Minibinder variants against RPAC2

The target was DNA-directed RNA polymerases I and III subunit RPAC2, from Endopterygota.

Target sequence: MGALAEVAGDENNGEGSRTFVFQDEGHTLGNALKTIISRYPDVDFCGYTIPHPTENKLHFRIQSSQGRAIDILKRGLEDLEKICDHTIDTFEKEVKQFKVPVT

Starting binder sequence: SNISLDELKSRIKAAIDFLKNDPRLKKEFPDDKEFQEKRDEAIKKLEDLLKEVDKAEKKGKKKASYDLLVKFVPILEFIIILLKEKRKELN

All structures and binding outcomes here were predicted by computer, and none was measured.

Design 1. Leu76→Lys replaced a leucine in the starting binder's helix 4 that lay against target Thr87, Ile88 and Phe91. Given this mutation, the binder was predicted to bind far worse. No reliable pose emerged, probably because a charge was poorly tolerated on this largely nonpolar patch. The starting sequence remained the working design.

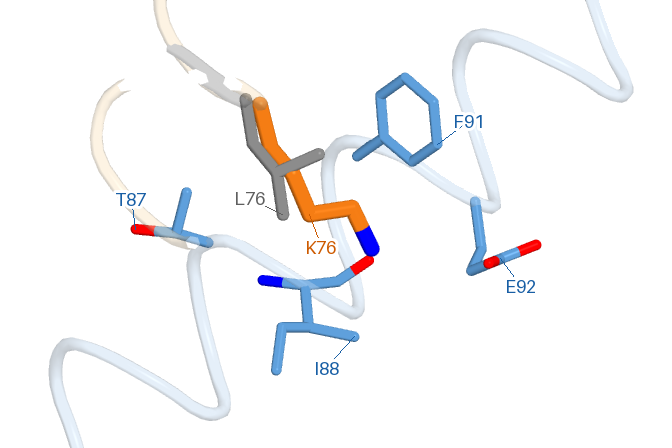
Leu76→Lys laid onto the earlier pose, with the old side chain gray, the new one orange, and target Thr87, Ile88, Phe91 and Glu92 blue. Here and below, any dashes link polar atoms that lie close in one sampled model; the text goes by what most predictions agree on, which may be fewer bonds.

Design 2. Ser1→Ala, Asp22→Glu and Leu76→Met came together. Binder Ser1 had touched target Glu81, Asp22 had grazed target Phe98 and Lys99, and Leu76 had covered target Thr87, Ile88 and Phe91. As for predicted binding, it was about level with the working design, which stayed. Met76 kept target Thr87 and Phe91 but lost Ile88, while the new loop residues made only faint contact. Methionine seemed an adequate hydrophobic substitute.

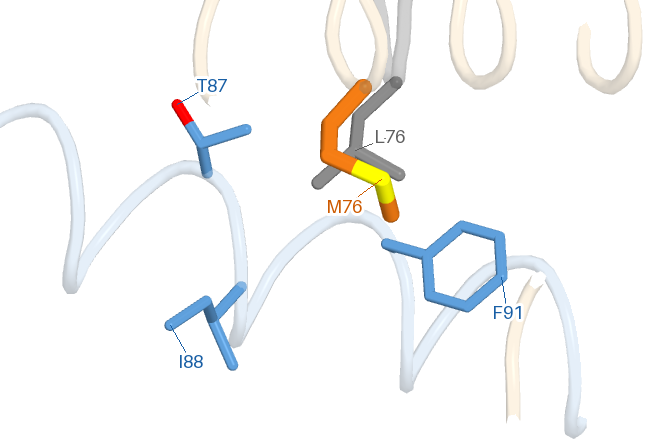
Leu76→Met beside target Thr87, Ile88 and Phe91.

Design 3. Leu83→Glu changed a binder helix 4 residue that rested on target Glu94. The variant's predicted grip was far looser than before, and it was dropped. The binder could not be placed with confidence, plausibly because the new carboxylate repelled target Glu94 and removed nonpolar surface.

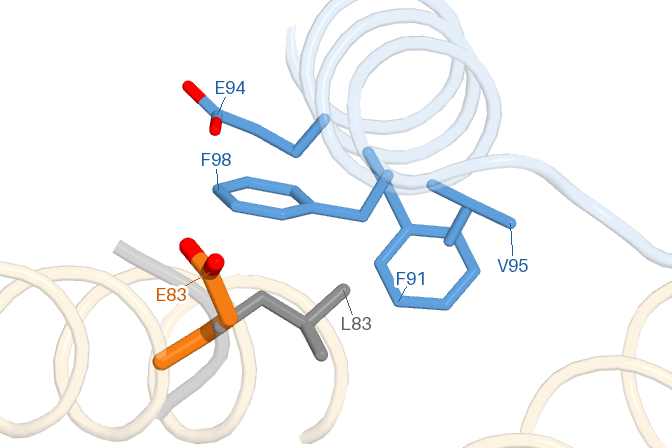
Leu83→Glu with target Phe91, Glu94, Val95 and Phe98.

Design 4. Asn91→Leu altered the binder's C-terminal residue, which had brushed target Val102. With this mutation, the binder was expected to bind much as before, so it was not kept. Leu91 found no lasting partner, and binder Tyr66 lost contact with target Leu80. The terminus probably contributed little.

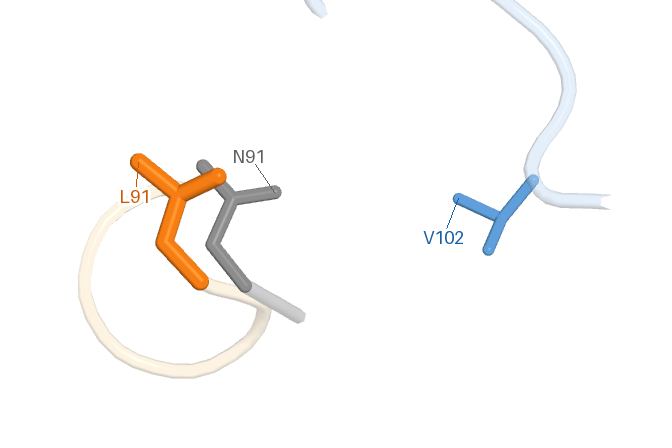
Asn91→Leu near target Val102.

Design 5. Asp67→Asn, Leu76→Ser and Leu83→Lys all fell in binder helix 4. The aspartate had hydrogen-bonded to target Thr28, close to the like-charged Glu25; the first leucine had met target Thr87, Ile88 and Phe91, and the second target Glu94. For this combination, the prediction was far looser binding, and it was discarded. No dependable pose was found. Making both leucines polar was the likely cause, although no mutation was isolated.

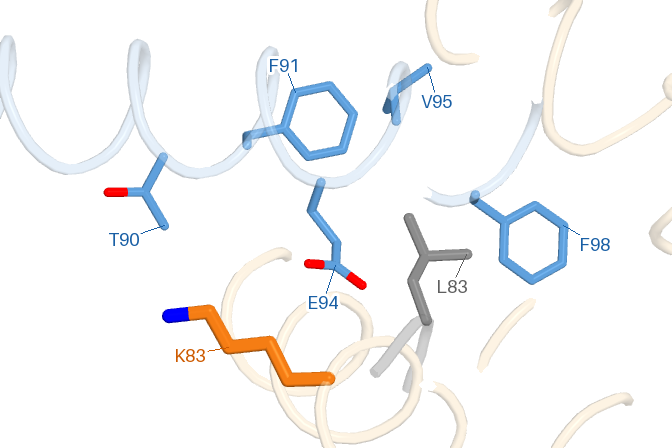
Leu83→Lys laid onto the earlier pose, with target Thr90, Phe91, Glu94, Val95 and Phe98.

Design 6. Ser1→Lys and Lys63→Gly in the binder's loops accompanied Val70→Met in helix 4. The serine had touched target Glu81, the lysine had skimmed target Met1, and the valine had nestled against target Thr28, Ala32 and Leu80. The modelled grip was looser than before, and the working design stood. Lys1 made a backbone hydrogen bond to target Glu81 and a salt bridge to target Asp85, Gly63 had no steady contact, and Met70 lost target Thr28. A poorer fit at 70 or a floppier loop may have outweighed the new bonds.

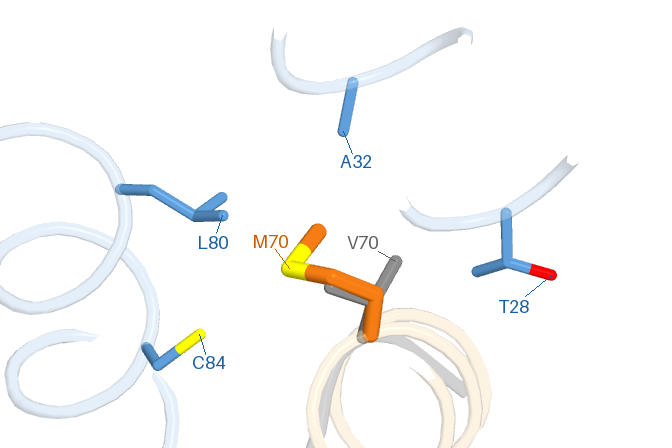
Val70→Met among target Thr28, Ala32, Leu80 and Cys84.

Design 7. Glu77→Ala shortened a binder helix 4 side chain that only just reached target Thr87. Given alanine here, the binder was predicted to bind about as well, and the mutation was left out. Ala77 still grazed the threonine, suggesting that the glutamate had added little. New contacts elsewhere, including binder Phe29 and Lys86 on target Phe98, brought no evident benefit.

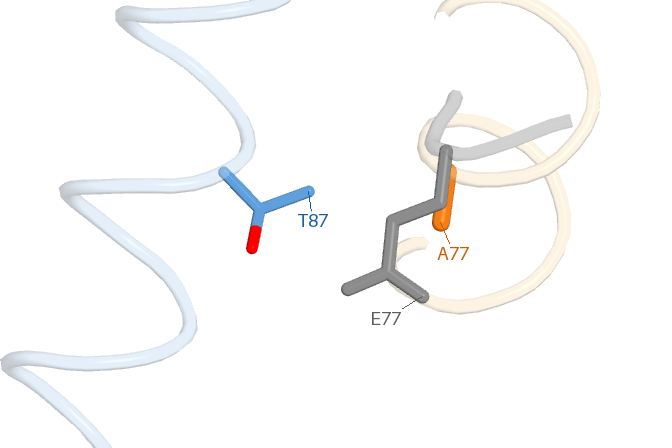
Glu77→Ala next to target Thr87.

Design 8. Lys84→Gln replaced a binder helix 4 lysine that leaned on target Glu94 and made a backbone hydrogen bond to it. On predicted binding, this mutation roughly matched the working design and was not adopted. Gln84 also touched and hydrogen-bonded to that glutamate, so the positive charge appeared dispensable.

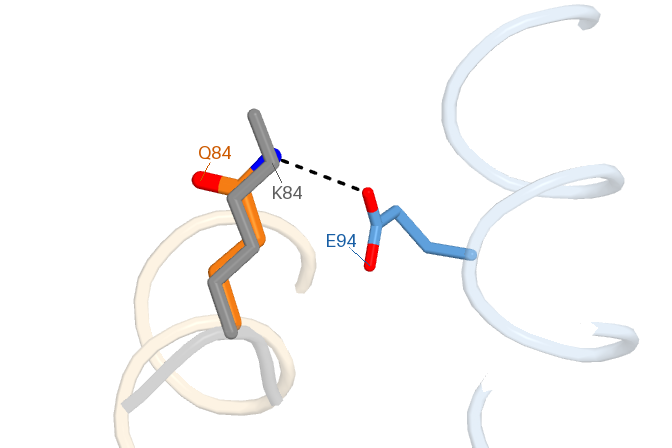
Lys84→Gln beside target Glu94.

Design 9. Ile3→Met and Asp22→Asn, both in binder loops, were combined with Lys84→Gln. Ile3 had lacked a steady partner, Asp22 had grazed target Phe98 and Lys99, and Lys84 had engaged target Glu94. The variant's predicted grip was tighter than before, and it became the working design with all three mutations. Met3 brushed target Ile88, Asn22 hydrogen-bonded to the backbone of target Phe98, and Gln84 bonded to target Glu94. Binder Arg24 moved its hydrogen bond from the backbone of target Phe98 to that of Gln97. Since Gln84 alone had been neutral, the gain probably involved the loop mutations, perhaps through the asparagine amide, which can donate a hydrogen bond where aspartate cannot.

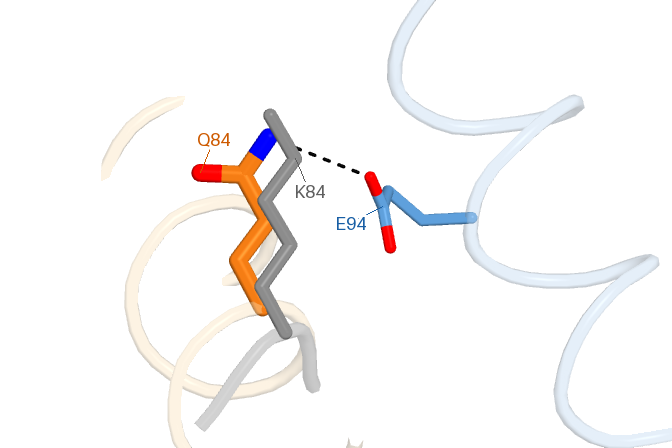
Lys84→Gln shown with target Glu94.

Design 10. Lys71→Leu changed a binder helix 4 residue lying against target Thr28. With leucine there, the binder was expected to bind essentially no differently, and lysine was retained. Leu71 kept the same contact, and binder Asp67 gained a hydrogen bond to the backbone of target Gly26. Either side chain's aliphatic carbons apparently sufficed.

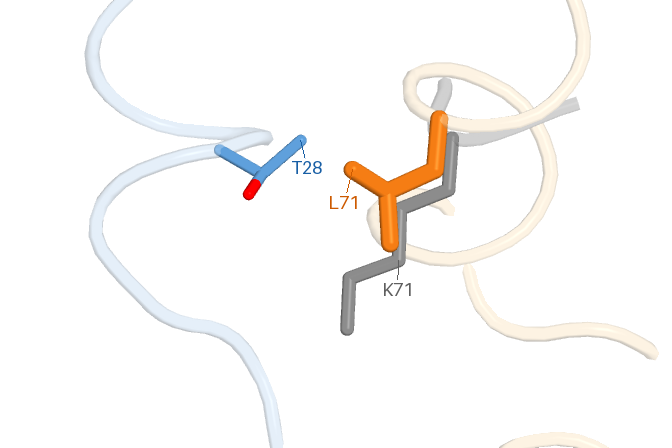
Lys71→Leu next to target Thr28.

Design 11. Ser1→Pro, Lys61→Glu and Tyr66→Asp were made together. In the binder's loops, Ser1 had lightly touched target Glu81 and Lys61 had formed a salt bridge with target Asp24. Tyr66, in helix 4, had spanned target Leu29, Leu77 and Glu81, hydrogen-bonding to the last. For this set, computed binding was looser, and it was rejected. Pro1 rested on target Glu81, but Glu61 lost the salt bridge, and Asp66 kept only target Leu29 while sitting near target Glu25. Lost aromatic packing and added negative charge beside an acidic target loop could both have contributed.

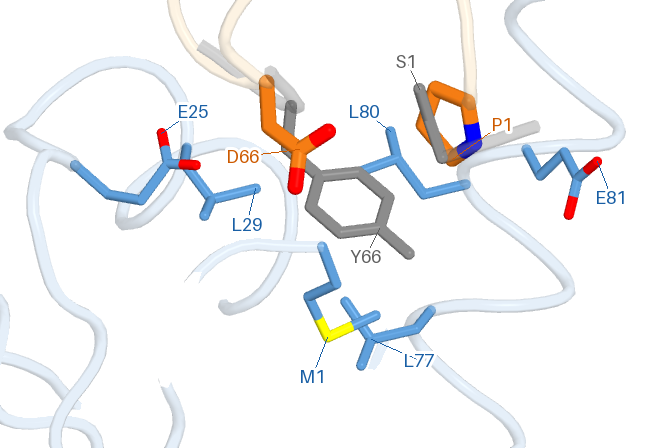
Tyr66→Asp and Ser1→Pro with target Met1, Glu25, Leu29, Leu77, Leu80 and Glu81.

Design 12. Ile79→Phe enlarged a binder helix 4 residue that abutted target Phe91. The modelled grip was looser than before, so isoleucine stayed. Phe79 still met that ring, but binder Leu76 lost target Thr87 and binder Leu83 lost target Glu94, although contacts formed elsewhere. The extra bulk may have disturbed the seating of the helix.

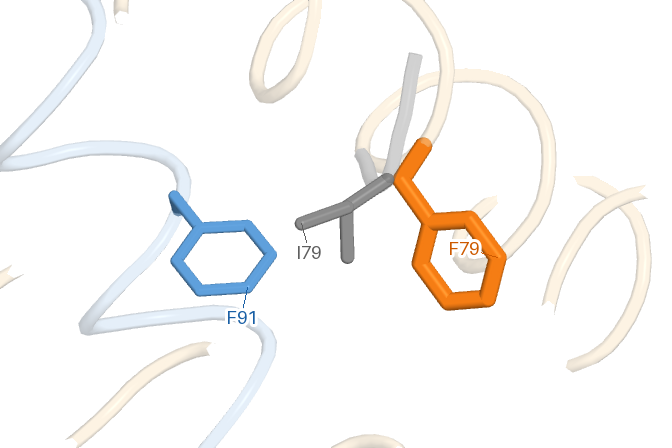
Ile79→Phe beside target Phe91.

Design 13. Pro74→Phe replaced a proline within binder helix 4 that had no persistent contact with the target. Given this mutation, the binder was predicted to bind far better, and it became the working design. Phe74 merely grazed target Thr28. Binder Asn2 gained target Glu81 and binder Tyr66 gained target Glu25, while some other packing was lost. These contacts hardly explained so large a change. More likely, removing proline, which lacks the backbone NH used in helical hydrogen bonding, steadied the main binding helix.

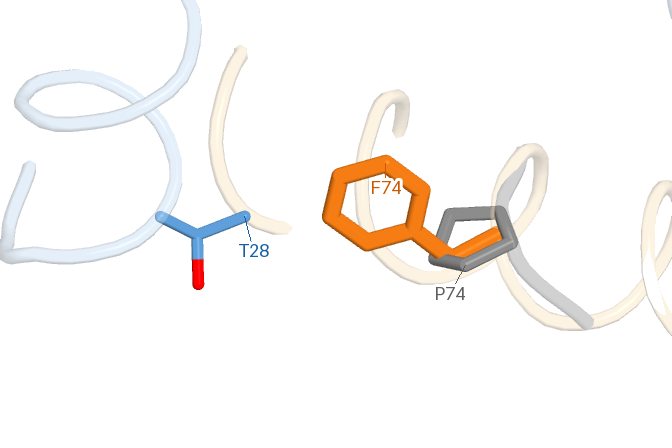
Pro74→Phe near target Thr28.

Design 14. Ser65→Val altered a binder loop residue in glancing contact with target Asp24 and Glu25. As for binding, the prediction was much the same as for the working design, which was kept. Val65 settled against target Glu25, but a small nonpolar contact with a charged loop presumably offered little.

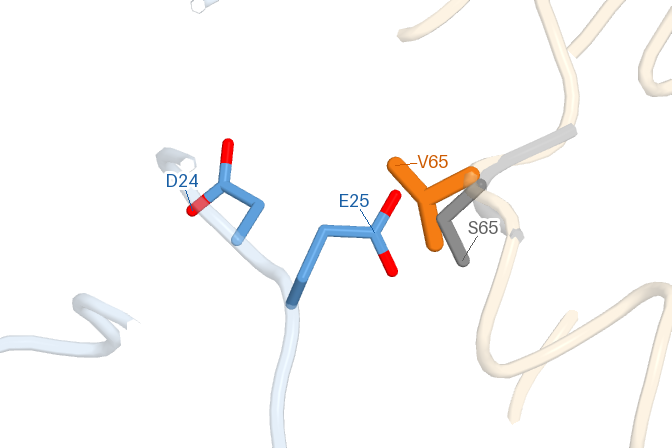
Ser65→Val with target Asp24 and Glu25.

Design 15. Val70→Glu changed the binder helix 4 valine that sat against target Thr28 and Leu80. The variant's computed grip was looser than before, and it was set aside. Glu70 touched the same residues, so the penalty probably came from partly burying a charge or from fitting a longer side chain, as may also have happened with methionine.

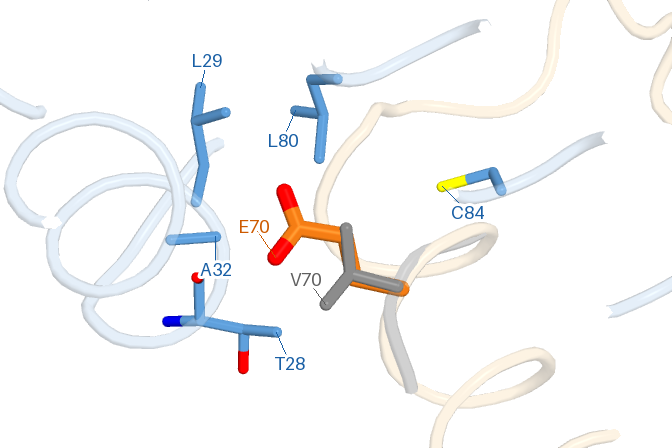
Val70→Glu among target Thr28, Leu29, Ala32, Leu80 and Cys84.

Design 16. Phe18→Met in binder helix 1 was joined by Phe74→Thr and Ile80→His in helix 4. Phe18 had lain against target Val95 and Phe98, Phe74 had skimmed target Thr28, and Ile80 had covered target Thr90 and Phe91. With these mutations, the binder was predicted to bind far worse, and none was kept. Met18 met target Phe91 and Val95 but not Phe98, Thr74 had no stable contact, and His80 switched to hydrogen-bonding with target Glu94, which lost its salt bridge to binder Arg87. Weakened hydrophobic packing was a plausible cause, though the effects could not be separated.

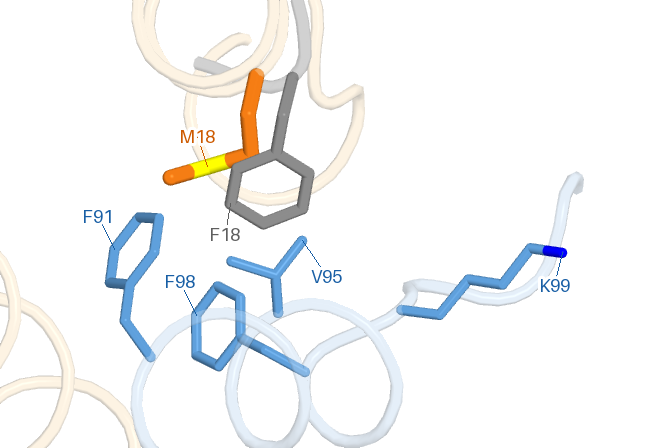
Phe18→Met with target Phe91, Val95, Phe98 and Lys99.

Design 13 was the best overall. It carried Ile3→Met, Asp22→Asn, Pro74→Phe and Lys84→Gln, had a confidently modelled interface, and was predicted to bind far better than the start.

Final binder sequence: SNMSLDELKSRIKAAIDFLKNNPRLKKEFPDDKEFQEKRDEAIKKLEDLLKEVDKAEKKGKKKASYDLLVKFVFILEFIIILLQEKRKELN

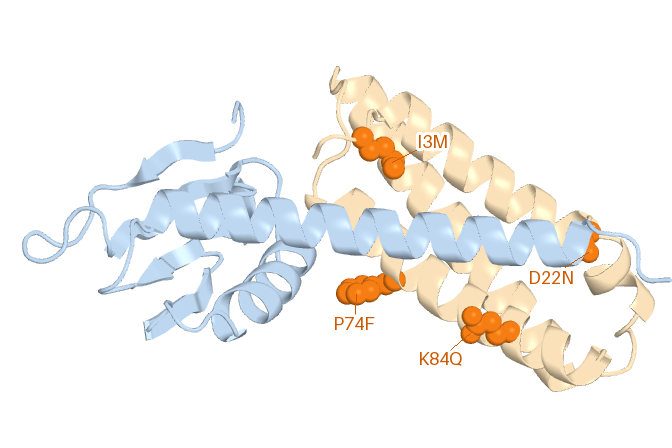
The final complex, with the target pale blue, the binder pale orange, and side chains that differ from the start as orange spheres.

For this target, the predictions favored a binder whose helix 4 was uninterrupted by proline at 74 and laid a hydrophobic face along the target helix bearing Ile88, Phe91 and Phe98. On the binder, that meant compact valine at 70, leucine or probably methionine at 76, isoleucine rather than phenylalanine at 79, and leucine at 83. Combined mutations suggested, less firmly, keeping aromatic Phe18 and Tyr66 and aliphatic Ile80.

Around that core, the favored design paired binder Lys61, Arg11 and Arg87 with target Asp24, Glu92 and Glu94 respectively, and offered hydrogen-bond donors at binder 22 and 24 to the target backbone at Phe98 and Gln97. Binder positions 65, 71, 77, 84 and 91 tolerated the single mutations tried without gaining from them. The predictions argued most strongly against lysine at binder 76 or glutamate at 83, and also against longer or bulkier side chains at 70 and 79 and, tentatively, added acids near target Asp24 and Glu25.